Fitting a minibinder to an acyl carrier protein

The binder covers a mostly helical face of an acyl carrier protein from Myxococcia, where exposed leucine, methionine and valine side chains lie among many acidic ones.

Target sequence: MGSQGPDIDRTAFTEPISTERGTAMIARDELLNTFRRIASEVAEKEIPLPTETTPISDLGIDSLGMLEIVGSMEREFQIQIPDDQLVGISTVAQLVDLVQKRTDKVA

Starting minibinder, 67 residues: MNKSGKPSKRAIKEYKRLKRRPPELRERIVRRMRFFIELPEKEGRSNPFFDKYIEEFKEVIELLESD

Co-folded model of the target and the binder:
């Protein structure tokens, strides 16, 4: 796996095992599963398994539900997402990227 | 937009859901609702997904404050 792109194969500073940024490790699959679980509760129906580029509105989730999903994910992963970063979010991928970015920093 | 000023079904459903949540989570969600209520006024537009529901945000907040 290319560690850092061009130069820094020496990131294998001999700790390729446990110090890879601690826990930037919340796997994207885990974030997606958490999103679907919470979203299914909010929408009161099973969330379809589409591409991540599916607009959240196409999942039957209104913005009231979206705010609850975001807050629940913040609580579950113990992060805080600035309100203005939600303004541009419209797809599942965008939300998951944002959550992952915030967990990476906390780790 | 009920003719009697009655909250929409969507707002009532969300209000009931929020009452079941821990106060910290509820307060954070409410603060976000206020942020999105104000955003179009300040910038003239925001995210259409949120703009569509601003009246429901207001209704949820009113329900919570009238408790």
């Amino acid at each position: 796996m290319g560690s850092q792109g061009p130069d820094i194969d020496r990131t294998a500073f001999t700790e390729p095992i446990s110090t890879e940024r601690g826990t930037a490790m919340i796997a994207r699959d885990e974030l997606l599963n958490t999103f679907r679980r919470i979203a299914s509760e909010v929408a009161e129906k099973e969330i379809p398994l589409p591409t991540e580029t599916t607009p959240i509105s196409d999942l039957g989730i209104d913005s009231l539900g979206m705010l609850e999903i975001v807050g629940s994910m913040e609580r579950e992963f113990q992060i805080q997402i600035p309100d203005d970063q939600l303004v541009g979010i419209s797809t599942v991928a965008q939300l998951v990227d944002l959550v992952q970015k915030r967990t990476d920093k906390v780790a | 937009m009920n003719k009697s000023g009655k909250p929409s079904k969507r707002a009532i459903k969300e209000y009931k859901r929020l009452k079941r949540r821990p106060p910290e989570l509820r307060e954070r969600i409410v603060r976000r609702m206020r942020f999105f209520i104000e955003l179009p006024e300040k910038e003239g537009r925001s995210n259409p997904f949120f703009d569509k529901y601003i009246e429901e945000f207001k209704e949820v907040i009113e329900l919570l404050e009238s408790d």

Binder helix 1 faces the target's Glu44, Asp62 and Glu68, helix 2 reaches from Arg75 across Leu67 to Val87, and helix 3 covers the area around Ser63. All structures and outcomes here are computed, and none of these binders has been made or measured. Every swap is in the binder and is carried forward only where stated.

1. Tryptophan in place of Lys13, with leucine in place of Ile29, is predicted to bind more loosely than the starting design. Helix 1 loses a salt bridge to target Glu44, while on helix 2 the leucine keeps target Leu67 but misses Glu68. Either loss could be responsible.

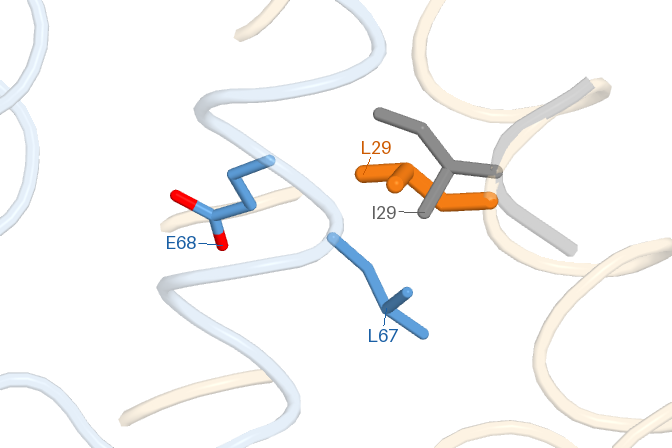
Leucine in place of Ile29, with the old side chain gray, the new one orange, and target Leu67 and Glu68 blue. Here and below, any dashes link polar atoms that lie close in one sampled model; the text goes by what most predictions agree on, which may be fewer bonds.

2. Predicted binding strength with glycine in place of Arg32 is higher than at the start. This helix 2 arginine forms salt bridges with target Glu74 and Asp83, hydrogen-bonds to the Ile81 backbone and lies against Leu67 and Leu86. Glycine gives up nearly all of that, but binder Met33 gains contact with target Leu64, so removing bulk may let the helix settle differently. This becomes the best design so far.

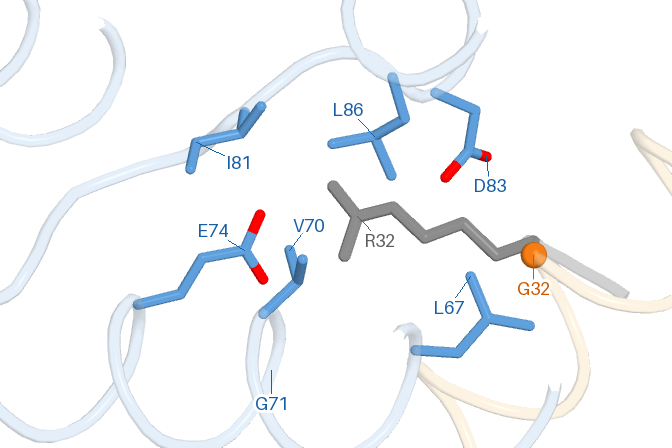
Glycine in place of Arg32, near target Leu67, Glu74 and Asp83.

3. Incorporating glutamate in place of Arg21, methionine in place of Arg28 and tyrosine in place of Arg45 is expected to reduce affinity. Loop position 21 loses its salt bridge to target Glu68. On helix 2, methionine still touches target Glu74 but cannot reproduce arginine's bonds to Glu74, Asp83 and the Ile81 backbone. These losses plausibly outweigh the loop tyrosine's closer contact with target Val87.

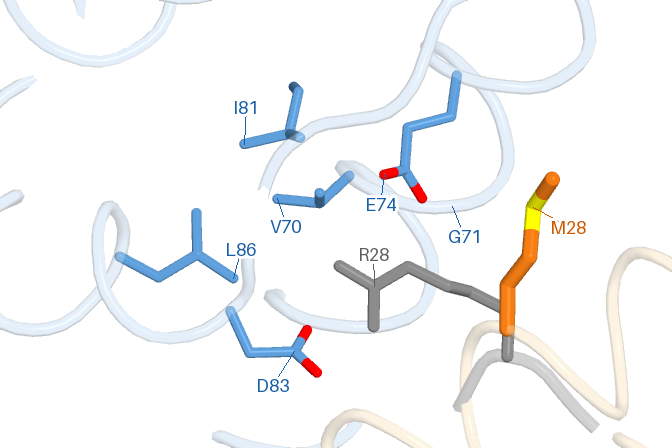
Methionine in place of Arg28, near target Glu74, Ile81 and Asp83.

4. With lysine in place of Glu14 and valine in place of Arg17, modelled binding stays about the same. Lysine turns a repulsion with target Asp62 into a salt bridge, while valine forfeits the bridge to target Glu68. The two helix 1 changes may cancel.

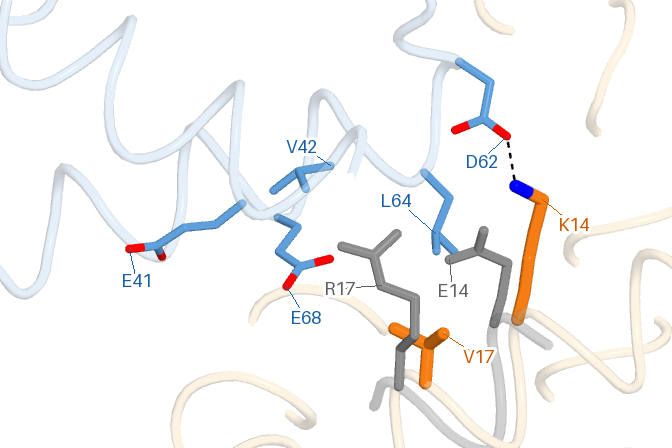
Lysine in place of Glu14 and valine in place of Arg17, near target Asp62, Leu64 and Glu68.

5. Leucine in place of Arg21 is predicted to be practically indistinguishable from the best design so far. The loop's salt bridge to target Glu68 disappears, so it seems to add little, perhaps because water competes well for both charges.

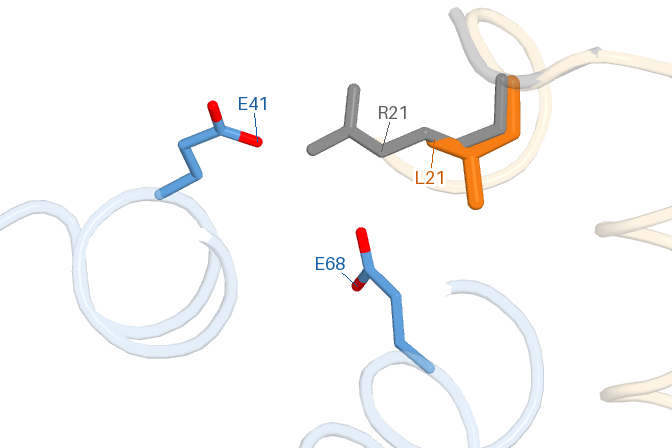
Leucine in place of Arg21, near target Glu41 and Glu68.

6. Computed binding strength with aspartate in place of Glu14 and phenylalanine in place of Arg21 is about level with the best design so far. Aspartate preserves both the contact with target Leu64 and the like charge near Asp62. Phenylalanine rests against target Glu68 instead of pairing with its charge, and binder Arg10 gains a bridge to target Asp62.

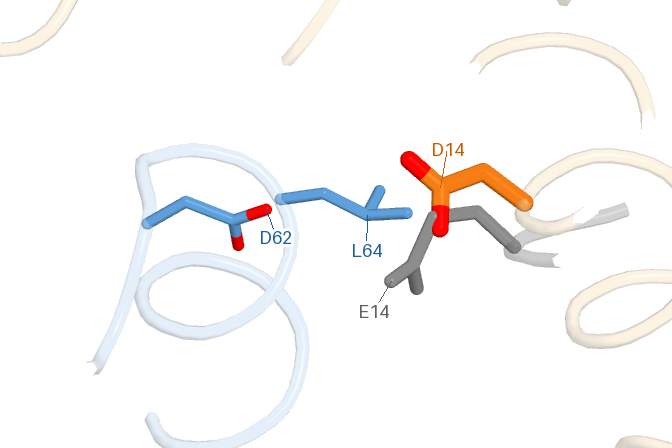
Aspartate in place of Glu14, near target Asp62 and Leu64.

7. Incorporating aspartate in place of Glu24 and asparagine in place of Tyr53 is predicted to boost affinity. Either acid on helix 2 pairs with target Arg75. On helix 3, a ring lying against target Asp62 and Ser63 gives way to a small amide that hydrogen-bonds to Ser63. That bond is a plausible cause, though neither swap is tried alone. Both are carried forward.

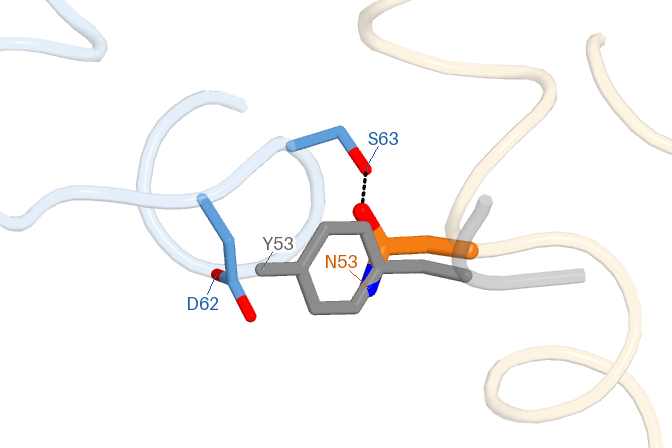
Asparagine in place of Tyr53, near target Asp62 and Ser63.

8. With leucine in place of Phe50 and histidine in place of Glu56, modelled binding weakens sharply. Helix 3 loses the ring covering target Ser63 and Leu67, and neither new side chain keeps hold of the target. Binder Arg17 and Phe49 also lose contacts. Removing an acid near target Asp62 evidently does not compensate.

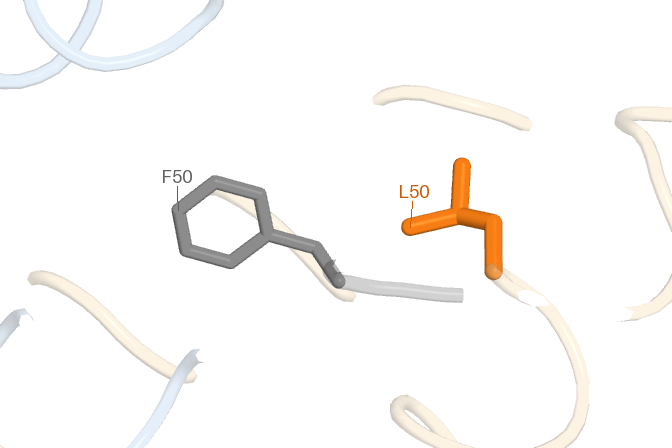
Leucine in place of Phe50, with the old binder overlaid on the new pose and no target residue near enough to draw.

9. Valine in place of Ile29, valine in place of Met33 and tryptophan in place of Phe50 together give looser predicted binding. Position 29 keeps its partners, but Val33 only grazes target Leu64 and Leu67, which methionine reaches well. Tryptophan adds contacts with target Met66 and Leu86, while binder Phe49 loses its backbone hydrogen bond to target Ser63. Gaining contacts at one position does not guarantee a better interface.

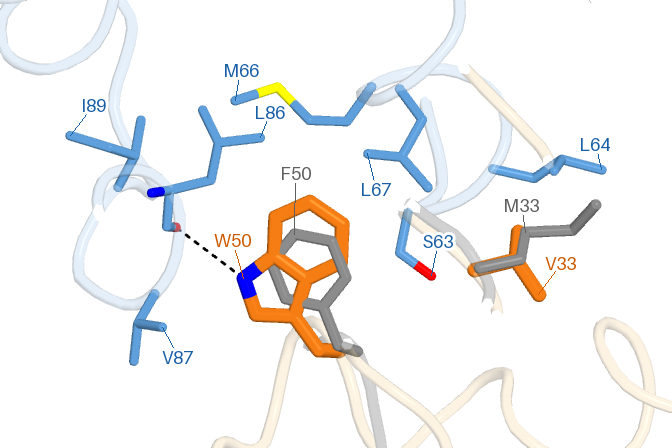
Tryptophan in place of Phe50 and valine in place of Met33, near target Leu64, Met66, Leu67 and Leu86.

10. Predicted binding strength with glutamine in place of Phe49 is lower than for the best design so far. This helix 3 ring nestles among target Ser57, Ile61, Asp62, Ser63 and Met66, whereas polar glutamine finds no lasting partner. Binder Leu39, Asn47 and Phe50 lose contacts too, suggesting that the ring anchors its neighborhood.

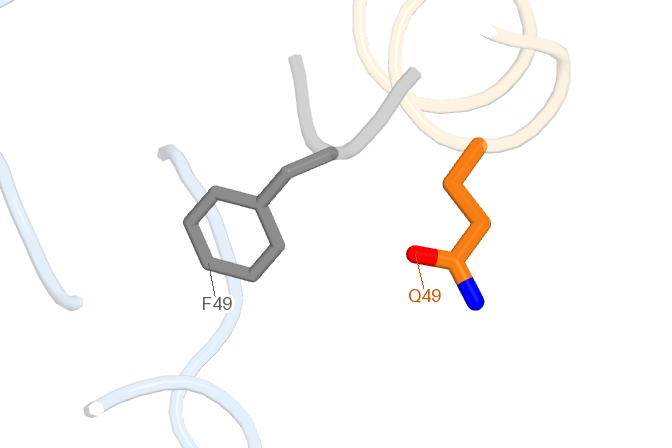
Glutamine in place of Phe49, with the old binder overlaid on the new pose and no target residue within drawing range.

11. Incorporating proline in place of Lys3 is not expected to alter affinity appreciably. Neither residue engages the target from this loop at the start of the chain.

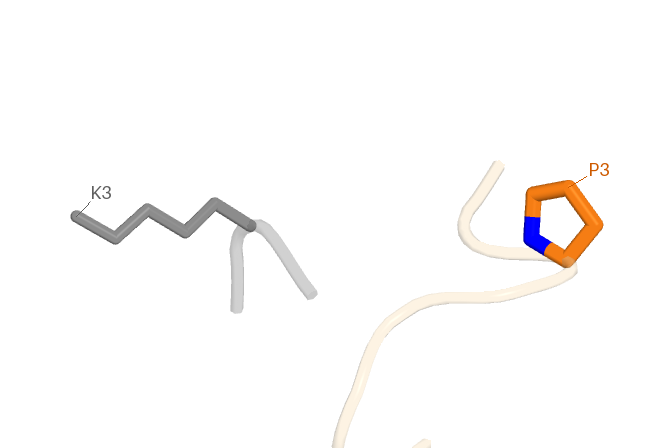
Proline in place of Lys3, with the old binder overlaid on the new pose and no target residue nearby.

12. With tyrosine in place of Phe36 and leucine in place of Asn47, modelled binding weakens. On helix 2, phenylalanine sits against target Leu86 and Val87, which tyrosine only brushes, perhaps because its hydroxyl suits this nonpolar patch poorly. The loop leucine touches Val87 but lacks asparagine's hydrogen bond to that residue's backbone.

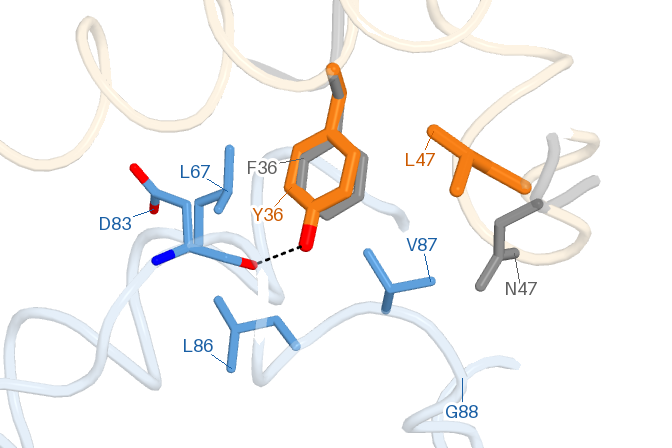
Tyrosine in place of Phe36 and leucine in place of Asn47, near target Leu67, Leu86 and Val87.

13. Tryptophan in place of Leu39, with threonine in place of Phe49, is predicted to bind more loosely. Position 39 on helix 2 meets target Val87 either way. Threonine keeps the backbone hydrogen bond to target Ser63 but none of the ring's packing. As with glutamine, the missing ring is the likely problem.

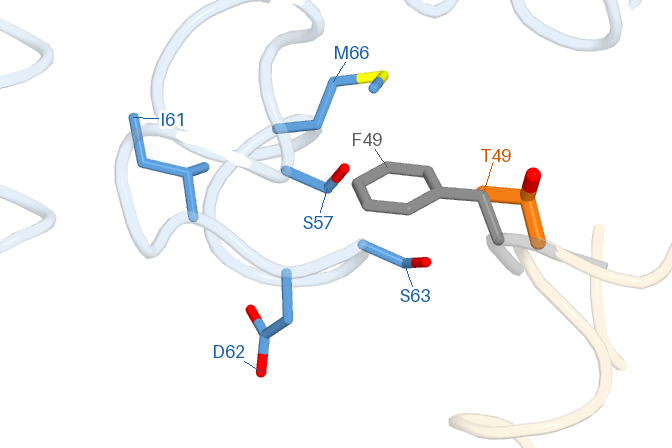
Threonine in place of Phe49, near target Ser57, Ser63 and Met66.

14. Computed binding strength with isoleucine in place of Lys6, valine in place of Leu25 and valine in place of Asn47 is higher than for the best design so far. Loop position 6 stays off the interface. Val25 on helix 2 keeps target Arg75 but leaves Gly71, and Val47 loses the hydrogen bond to target Val87. These local changes do not explain the gain, although contacts shift elsewhere: binder Arg10 meets target Leu64, and binder Arg17 trades its bridge to target Glu68 for a bond to the Glu41 backbone. All three swaps are carried forward.

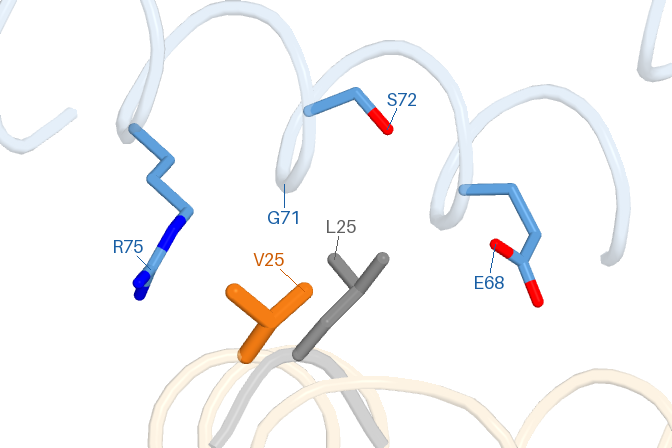
Valine in place of Leu25, near target Gly71 and Arg75.

15. Incorporating phenylalanine in place of Glu14 and alanine in place of Ile29 is expected to reduce affinity. Phenylalanine removes a like charge near target Glu68 and rests on Asp62 and Leu64. Alanine, however, is too short to cover target Leu67 and Glu68 as isoleucine does, which may leave a costly gap.

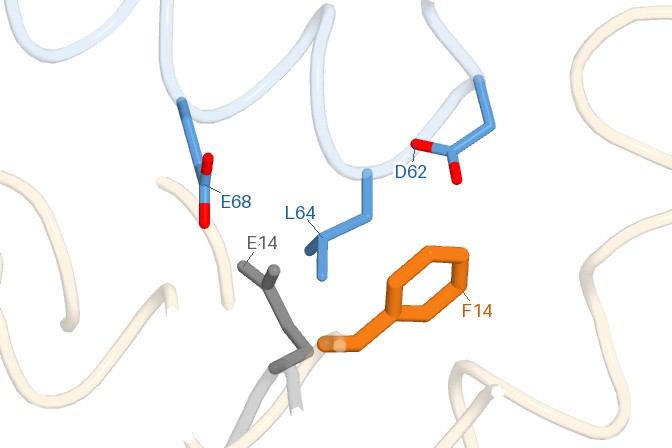
Phenylalanine in place of Glu14, near target Asp62, Leu64 and Glu68.

16. With phenylalanine in place of Glu14, serine in place of Arg28 and valine in place of Lys42, modelled binding weakens. Position 14 still touches target Leu64 and Glu68, and position 42 on helix 2 remains unengaged. Serine hydrogen-bonds to target Glu74 but loses the salt bridges to Glu74 and Asp83 and the bond to Ile81. This echoes trial 3, though the phenylalanine could share the blame.

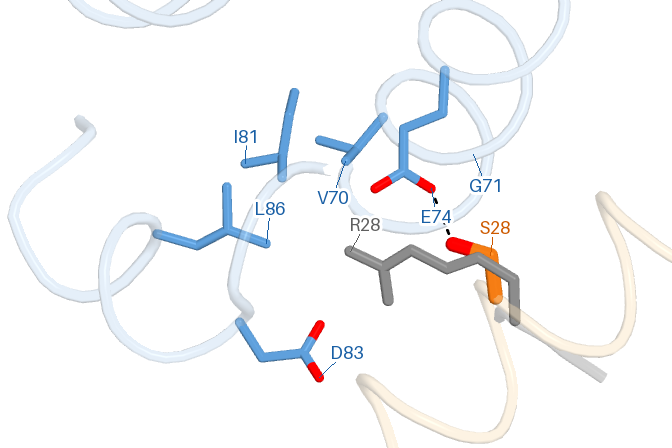
Serine in place of Arg28, near target Glu74, Ile81 and Asp83.

17. Leucine in place of Arg17, alanine in place of Phe35 and tyrosine in place of Phe36 give far looser predicted binding. Helix 1 loses arginine's links to target Glu41, Glu44 and Glu68. On helix 2, alanine keeps target Asp83 but not Asp84, and tyrosine holds Val87 while exchanging Leu86 for Leu67. Disturbing both helices at once may explain the size of the drop.

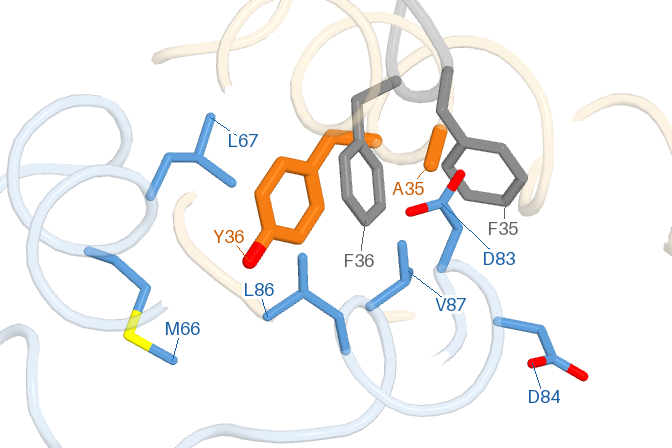
Tyrosine in place of Phe36 and alanine in place of Phe35, near target Leu67, Asp83, Asp84 and Val87.

The best design overall comes from trial 14 and carries Ile6, Asp24, Val25, Gly32, Val47 and Asn53. It is predicted to bind far better than the start, with a confidently modelled interface.

Final sequence: MNKSGIPSKRAIKEYKRLKRRPPDVRERIVRGMRFFIELPEKEGRSVPFFDKNIEEFKEVIELLESD

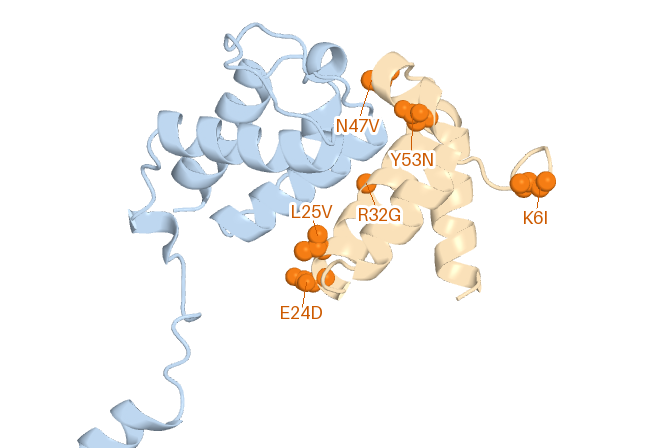
The final complex, with the target pale blue, the binder pale orange and side chains that differ from the start as orange spheres.

The predictions favor a nonpolar center over target Leu64, Met66, Leu67, Leu86 and Val87. The clearest case is binder Phe49, whose replacement alone is harmful. Combined swaps also support phenylalanine at binder positions 36 and 50, isoleucine at 29 and methionine at 33. Around this center, the favored binder has Arg28 reaching target Glu74 and Asp83, a small hydrogen-bonding side chain at 53 beside target Ser63, and an acid at 24 facing target Arg75.

The predictions argue against shrinking the central side chains, making them polar or removing the charge at binder position 28. Not every salt bridge needs preserving, however: binder Arg21 appears dispensable, and at position 32 glycine is favored over a well-connected arginine.